User: The target is a MoaD/ThiS family protein from the Terrabacteria group: MVDVKLRGIAEGRLGTGSMCYDLANGNTVADVVKHVALQDEGLTRTLIDESRQKPRRLCRIMINGKLVSMEDEVHDEDSVIFGTVVTCDG

The starting antibody Fv is: VH: EVQLVQSGAEVKKPGASVKVSCKASGYTFSYHPIHWVRQAPGQGLEWIGGIHSYLDIIKYRRKFQGRVTMTADTSTSTVYMELSSLRSEDTAVYYCTRGPGTGYHRDDDYWGQGTLVTVSS VL: DVQVTQSPSSLSASVGDRVTITCRSSQSLRLSDHVNMLSWYLHKPGKAPQLLIYGASRRYSGVPDRFSGSGSGTDFTLTISSLQPEDFATYYCLQHYNFPYTFGQGTKVEIK

The two are predicted to dock like this:
Amino acid sequence: MVDVKLRGIAEGRLGTGSMCYDLANGNTVADVVKHVALQDEGLTRTLIDESRQKPRRLCRIMINGKLVSMEDEVHDEDSVIFGTVVTCDG
Amino acid sequence: EVQLVQSGAEVKKPGASVKVSCKASGYTFSYHPIHWVRQAPGQGLEWIGGIHSYLDIIKYRRKFQGRVTMTADTSTSTVYMELSSLRSEDTAVYYCTRGPGTGYHRDDDYWGQGTLVTVSS
Amino acid sequence: DVQVTQSPSSLSASVGDRVTITCRSSQSLRLSDHVNMLSWYLHKPGKAPQLLIYGASRRYSGVPDRFSGSGSGTDFTLTISSLQPEDFATYYCLQHYNFPYTFGQGTKVEIK
Repeated sequence: MVDVKLRGIAEGRLGTGSMCYDLANGNTVADVVKHVALQDEGLTRTLIDESRQKPRRLCRIMINGKLVSMEDEVHDEDSVIFGTVVTCDG
Repeated sequence: EVQLVQSGAEVKKPGASVKVSCKASGYTFSYHPIHWVRQAPGQGLEWIGGIHSYLDIIKYRRKFQGRVTMTADTSTSTVYMELSSLRSEDTAVYYCTRGPGTGYHRDDDYWGQGTLVTVSS
Repeated sequence: DVQVTQSPSSLSASVGDRVTITCRSSQSLRLSDHVNMLSWYLHKPGKAPQLLIYGASRRYSGVPDRFSGSGSGTDFTLTISSLQPEDFATYYCLQHYNFPYTFGQGTKVEIK
């Protein structure tokens, strides 16, 4: 199990700052993004490029404090932060 | 008004294939998954698989892996479930559904009317 | 795969009775601090299943107050506080935490 901290639009739409992710659903960063998007229609539309069926560049994923690409692998015990374009404080 | 309308009842011989359709209306089809659930006579509910065409996610229960294929036609808002190498134990009512597993703030409860598939010699 | 097991498999009850059905998962269904990916369905012959409870404890729109869900992690309970004639049906829990999604084996609630 991987603990995924949710920030930005994902946190707002899902109403929570974290979720658990099971690597049985896929072990790439792109797989995590798709699983987050799966939870909500608005996230599906916002996070995924329909023509390429891949996460949009606005997705910013950090693993263990480092920004990663969609093809990078996620492992058990990784600290994952799922974010999108910087959210302005209101 | 969200609606899921399935194709009609089928009678098949063992070893044949069946393809059941589920046409969606009243919402943006590609943004939601479609799952298939069946119930055989005297049995409980069984999840078969699900497809989310926008996310390119297709998952099947292991016992159906290799015999089931789910496809989506976004131009007609229709999902198809094809089950091959039919056996008598595949006799069941097959349902398509838009839920569960989405919408933290409001869940979905939209189901097709069911399709009876009978496999008999 | 995640397995969910219901108890009891069947029960007999009278109108007005309090009914309790349990669902136990082989692993935690907790997605976050307050969200568990466990739903409860009511199923009657010839009808599609009907959602009663989602997120382990949240009542679906239009579901009467006599239905309640509780539990987190691996142990979950559906309670019907005062059974009504329309409540005689088979009840299923569903885990939708991980693929493949899995239903419990069902609990048939019959009239005594």

How does it sit on the target?

Reply: All structures and outcomes here are model predictions, so experiments could disagree. Numbering is sequential along each chain.

In CDR-H1, heavy Tyr31 lies against target Glu41 and Arg45. In CDR-H2, heavy Tyr54 and Leu55 cover a patch around target Thr44 and Ile48, while heavy Tyr104 in CDR-H3 meets target Leu14 and Gln39. Light Leu31 in CDR-L1 sits beside a target strand, and light Tyr97 and Asn98 in CDR-L3 reach target Met1, Asp22 and Asn25. This design is our baseline.

User: What happens with heavy Ser53Gln and Leu55Asp?

Reply: The design is far inferior by the score. Heavy Ser53 has a backbone hydrogen bond to target Gln53, and heavy Leu55 nestles among target Ala37, Leu38, Thr44 and Ile48. No reliable pose emerges for the variant. Burying a charge in that greasy patch is probably costly, though either edit could contribute.

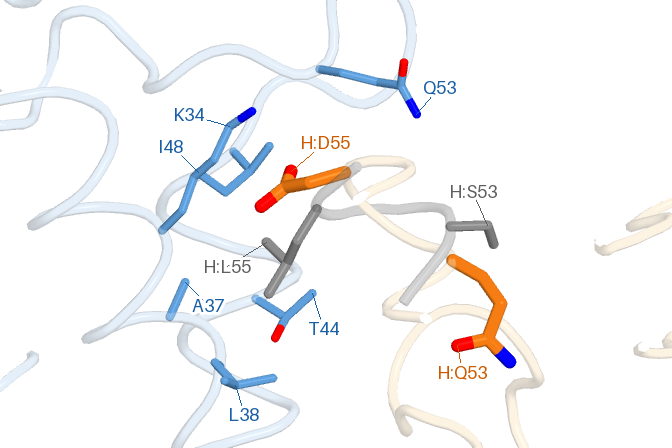
Heavy Ser53Gln and Leu55Asp overlaid on the baseline pose, with old side chains gray, new ones orange, and target residues including Leu38, Ile48 and Gln53 blue. Here and below, any dashes link polar atoms that lie close in one sampled model; the description keeps to bonds found in a majority of the models.

User: And heavy Tyr104Thr with light Leu31His?

Reply: Binding is predicted to be much weaker. In the baseline, heavy Tyr104 covers target Leu14 and Gln39, while light Leu31 rests on target Met19 and pairs backbones with target Cys20. The new contacts are uncertain, but both edits give up hydrophobic surface.

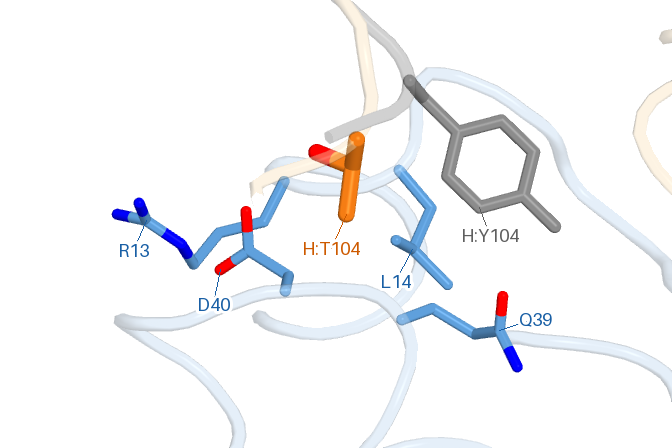
Heavy Tyr104Thr overlaid on the baseline pose near target Leu14 and Gln39.

User: What about heavy Tyr54Leu with light Leu31Asp?

Reply: This pair is inferior by the score. Leucine lacks the hydroxyl that heavy Tyr54 offers the backbone of target Ile48, and aspartate would bring charge beside target Met19. Without a dependable pose, the cause stays open.

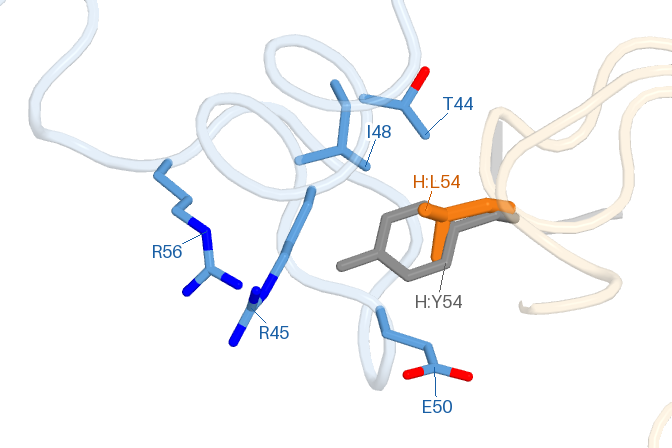
Heavy Tyr54Leu overlaid on the baseline pose near target Thr44, Ile48 and Glu50.

User: Heavy Tyr104Gln with light Ser32Arg?

Reply: It is predicted to bind more weakly. Glutamine removes the ring lying on target Leu14, and arginine adds bulk and charge where light Ser32 only grazes target Thr16 and Ser18. Either might hurt, and neither can be placed confidently.

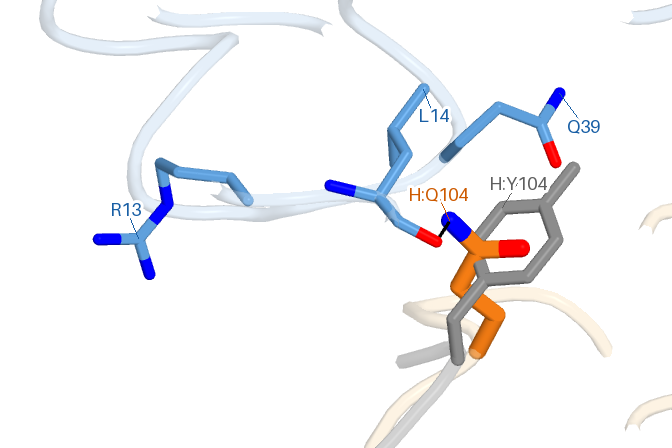
Heavy Tyr104Gln with target Arg13, Leu14 and Gln39.

User: How does heavy Tyr31Gln fare alone?

Reply: By the score, it is inferior. The tyrosine lies against target Glu41 and Arg45, whose charged tips sit on hydrocarbon stems. Polar glutamine may cover those stems less well, although its pose is unresolved.

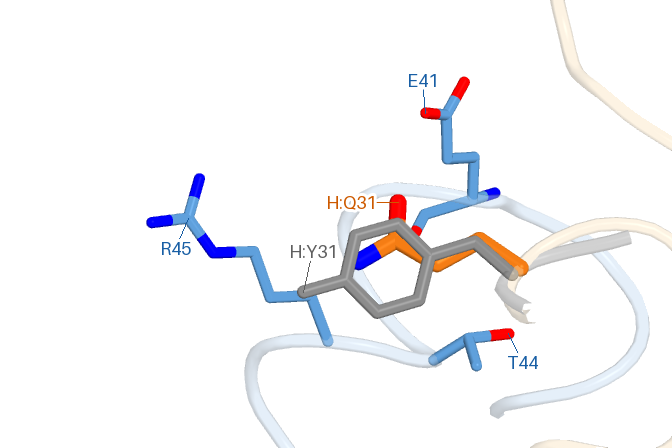
Heavy Tyr31Gln overlaid on the baseline pose near target Glu41 and Arg45.

User: And light Leu31Glu?

Reply: The design is predicted to bind far more weakly. Its pose is uncertain, but a carboxylate is a poor substitute for leucine against target Met19. Losing that packing could also unsettle the backbone bond to target Cys20.

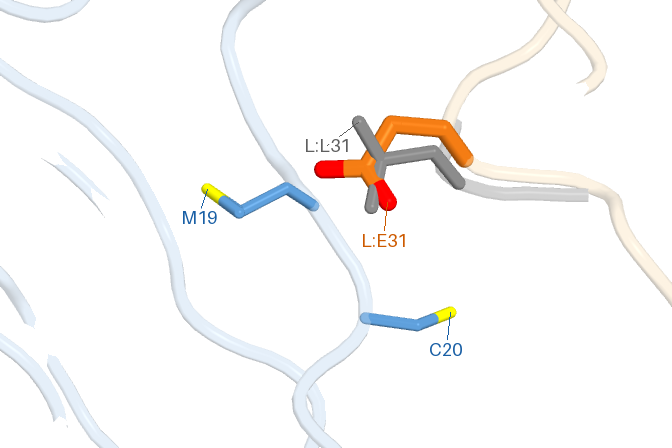
Light Leu31Glu overlaid on the baseline pose near target Met19 and Cys20.

User: What do heavy Tyr31Phe and Tyr54Trp do?

Reply: Together they are far inferior by the score. Both stay aromatic but lose their hydroxyls, and tryptophan may crowd target Thr44, Ile48 and Glu50, which heavy Tyr54 touches. There is no trustworthy pose to confirm this.

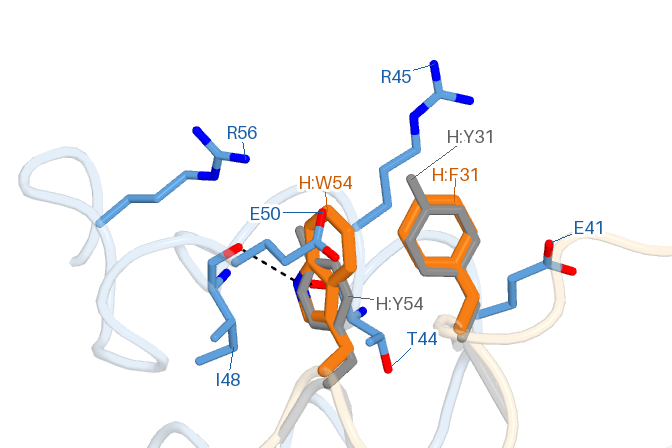
Heavy Tyr31Phe and Tyr54Trp with target Glu41, Thr44, Arg45 and Ile48.

User: Heavy Tyr31Trp with heavy His105Ser?

Reply: Much weaker binding is predicted. Tryptophan enlarges the ring beside target Glu41 and Arg45, while serine may be too short to keep the histidine's hydrogen bond to the backbone of target Arg13. Where they settle is unclear.

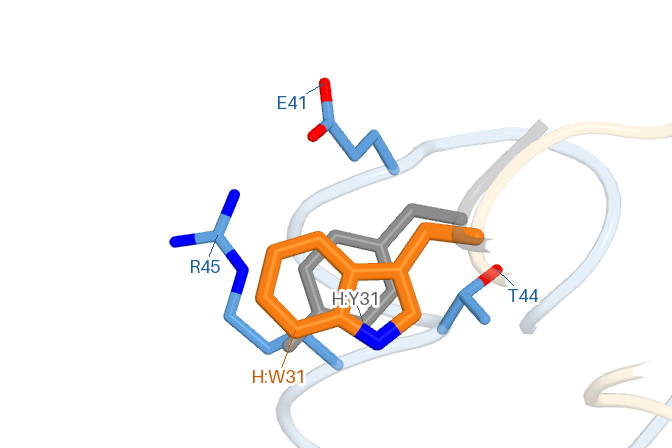
Heavy Tyr31Trp with target Glu41, Thr44 and Arg45.

User: What about heavy Ile57Asp and Tyr104Ile?

Reply: This design is far inferior by the score. Aspartate adds charge where heavy Ile57 brushes target Leu38, and a branched isoleucine replaces the flat ring on target Leu14 and Gln39. No firm pose emerges, and their effects cannot be separated.

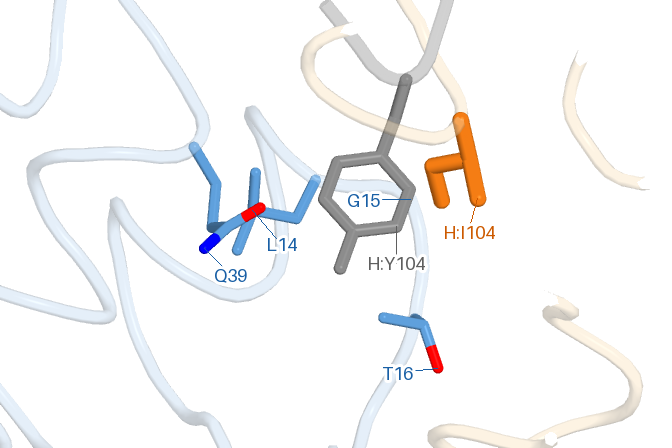
Heavy Tyr104Ile overlaid on the baseline pose near target Leu14 and Gln39.

User: And light Tyr97Asp?

Reply: It is predicted to bind much more weakly. The tyrosine leans on target Met1, and a short, charged side chain probably cannot replace that nonpolar contact. The variant has no reliable placement.

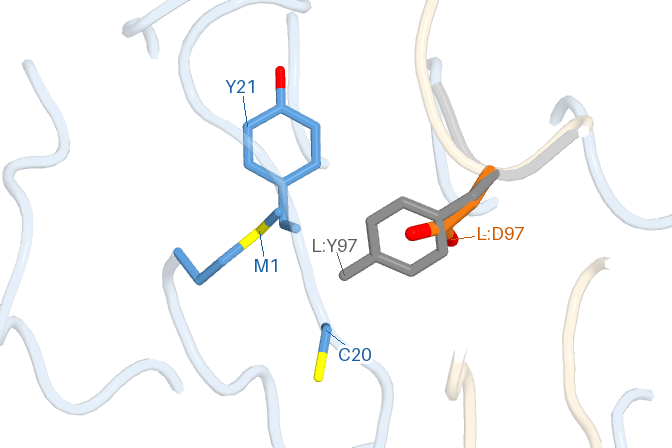
Light Tyr97Asp overlaid on the baseline pose near target Met1 and Cys20.

User: And light Tyr97Met?

Reply: This edit is superior by the score and enters the baseline. Methionine keeps the contact with target Met1 and also reaches target Cys20, while the backbone of light Phe99 gains a hydrogen bond to target Asn25. A nonpolar side chain seems to suit these two sulfur-bearing neighbors.

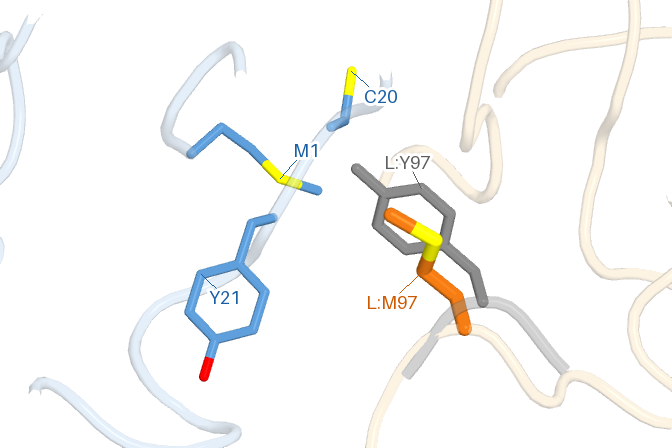
Light Tyr97Met with target Met1, Cys20 and Tyr21.

User: What does light Asn98Asp do?

Reply: Predicted binding is far weaker. The asparagine hydrogen-bonds to target Asp22 and Asn25. Aspartate has a similar shape but loses the amide donor and would face another negative charge, so repulsion is plausible, though the pose is unresolved.

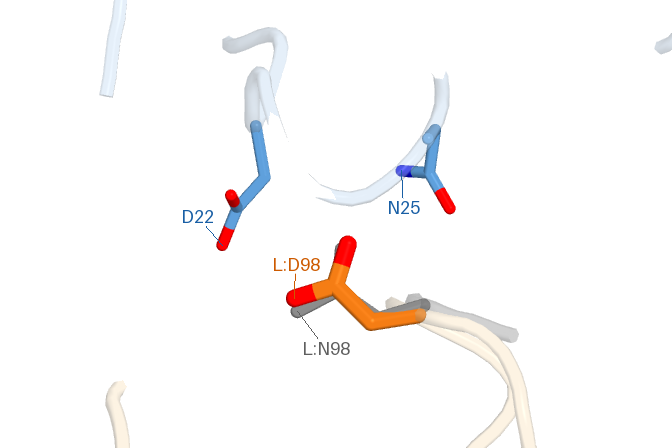
Light Asn98Asp overlaid on the baseline pose near target Asp22 and Asn25.

User: How about heavy Leu55Trp?

Reply: By the score, it is far inferior. Leucine fits among target Ala37, Leu38, Thr44 and Ile48, with its backbone bonded to target Lys34. Tryptophan finds no convincing pose and is probably too large for this mostly helical patch.

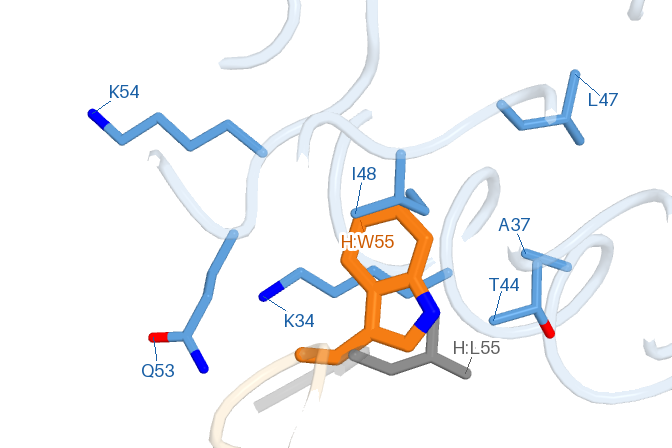
Heavy Leu55Trp overlaid on the baseline pose near target Lys34, Ala37 and Ile48.

User: Heavy Tyr54Leu with heavy Thr102Gly?

Reply: The pair is predicted to bind more tightly, and both join the baseline. Leucine gives up the tyrosine's hydrogen bonds to the target backbone at Arg45 and Ile48, but still touches target Thr44, Ile48 and Glu50, and takes over target Gln53 from heavy Asp56. Heavy Tyr31 gains a hydrogen bond to target Glu50.

Glycine loses the threonine's packing and hydrogen bond at target Gln39, yet may let CDR-H3 relax. Neither edit can take sole credit, but the result casts suspicion on light Leu31Asp in the earlier pairing.

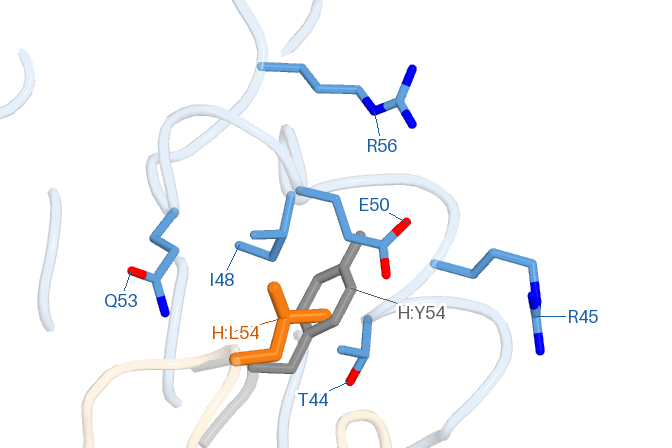
Heavy Tyr54Leu with target Thr44, Ile48, Glu50 and Gln53.

User: What about heavy Leu55Phe?

Reply: It is far inferior by the score. The ring cannot be placed reliably where leucine meets target Leu38 and Ile48. Given the tryptophan result, shape appears to matter here as well as hydrophobicity.

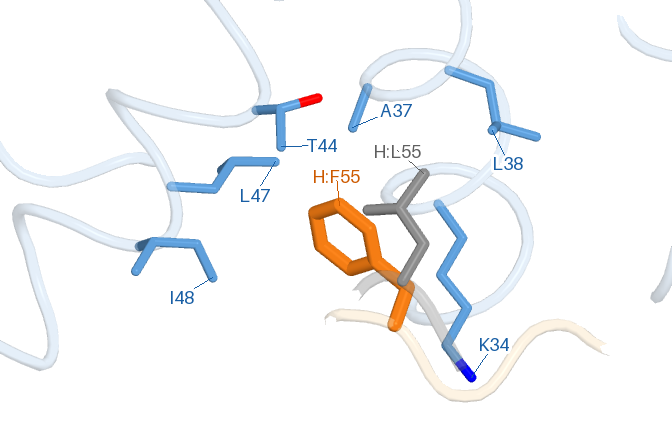
Heavy Leu55Phe with target Ala37, Leu38, Thr44 and Ile48.

User: And heavy Leu54Tyr with light Ser28Lys?

Reply: Weaker binding is predicted, so the baseline stands. Tyrosine regains its bond to the backbone of target Ile48, but heavy Tyr31 loses its bond to target Glu50. Light residue 28 only skims target Met1 either way. This hints that leucine suits heavy 54 better, although the lysine may contribute.

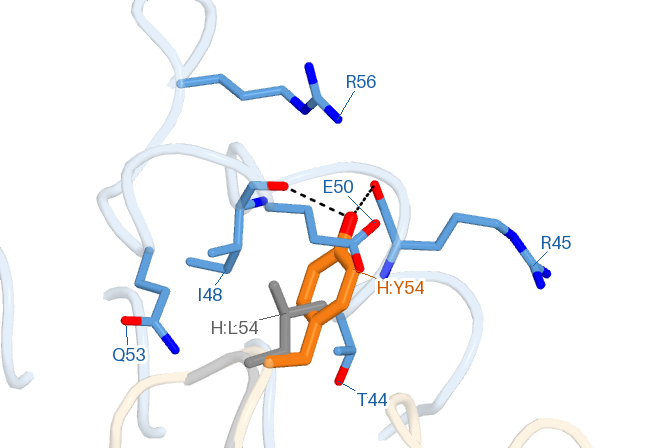
Heavy Leu54Tyr with target Arg45, Ile48 and Glu50.

User: Heavy Tyr31Leu with light Phe99Tyr?

Reply: The design is superior by the score and becomes the baseline. Leucine stays against target Glu41, Thr44 and Arg45 but lets go of Glu50, and heavy Leu54 and Leu55 lose contact with target Thr44. Light residue 99 keeps its backbone bond to target Asn25. These contacts do not explain the gain.

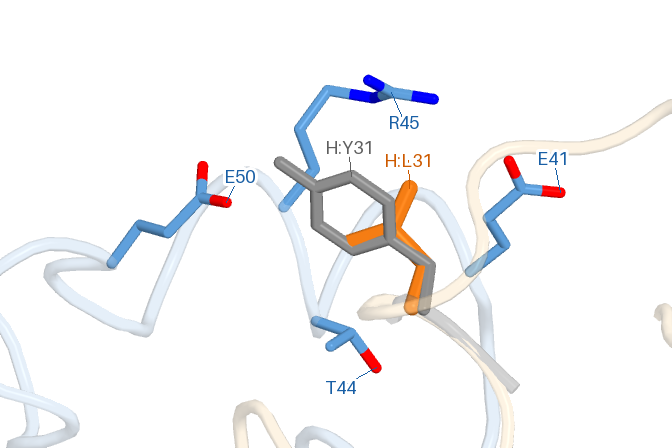
Heavy Tyr31Leu with target Glu41, Thr44, Arg45 and Glu50.

User: What about light Met97Phe and Asn98Ser?

Reply: Tighter binding is predicted, and both edits are kept. Phenylalanine retains the contacts with target Met1, Cys20 and Asn25, and serine still hydrogen-bonds to target Asp22. Heavy Leu54 and Leu55 regain target Thr44, and heavy Tyr104 pairs backbones with target Gln39, though heavy His32 loses its packing against target Glu41. The two edits may help the whole Fv seat better.

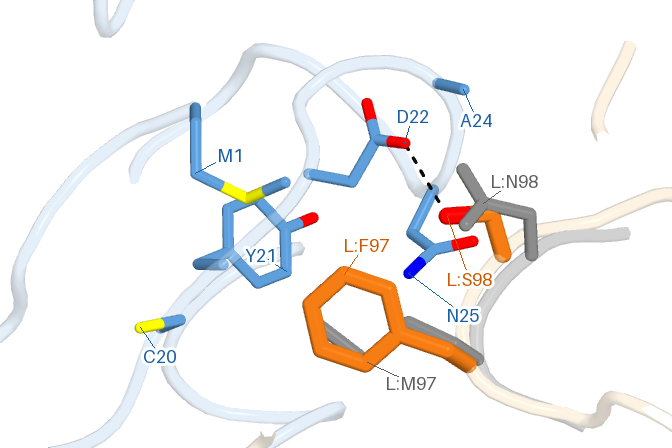
Light Met97Phe and Asn98Ser with target Met1, Cys20, Asp22 and Asn25.

User: Which design is best overall?

Reply: The current baseline, which is far superior to the start by the score. It carries heavy Tyr31Leu, Tyr54Leu and Thr102Gly, with light Tyr97Phe, Asn98Ser and Phe99Tyr.

Its sequence is: VH: EVQLVQSGAEVKKPGASVKVSCKASGYTFSLHPIHWVRQAPGQGLEWIGGIHSLLDIIKYRRKFQGRVTMTADTSTSTVYMELSSLRSEDTAVYYCTRGPGGGYHRDDDYWGQGTLVTVSS VL: DVQVTQSPSSLSASVGDRVTITCRSSQSLRLSDHVNMLSWYLHKPGKAPQLLIYGASRRYSGVPDRFSGSGSGTDFTLTISSLQPEDFATYYCLQHFSYPYTFGQGTKVEIK

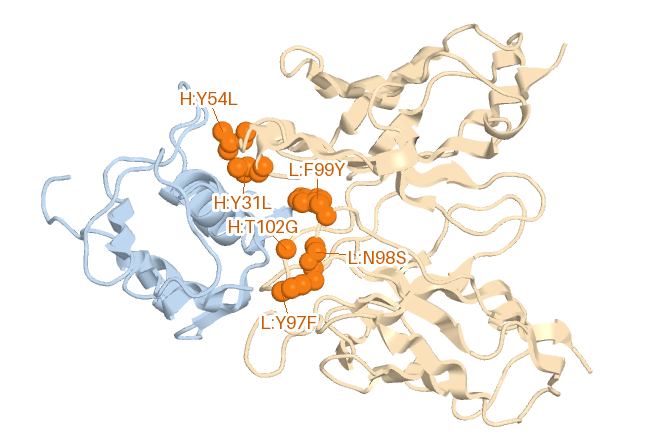
The final complex, with the target pale blue, the binder pale orange and side chains that differ from the start as orange spheres.

User: What does this target want from a binder?

Reply: The predictions favor leucines at heavy 31, 54 and 55, covering the target surface around Leu38, Thr44, Arg45 and Ile48. The evidence is clearest at heavy 55, since the other two arrive in paired edits. They also favor keeping heavy Tyr104 against target Leu14, though it is never changed alone.

On the light chain, they favor leucine at 31 against target Met19, methionine or phenylalanine at 97 against target Met1 and Cys20, and a neutral hydrogen-bond donor at 98 facing target Asp22. Hydrogen bonds from the binder's backbone to target Cys20, Asn25, Lys34 and Gln39 surround this packing.

The predictions argue against acidic side chains at light 31, 97 and 98, glutamine at heavy 31, and bulky aromatic rings at heavy 55.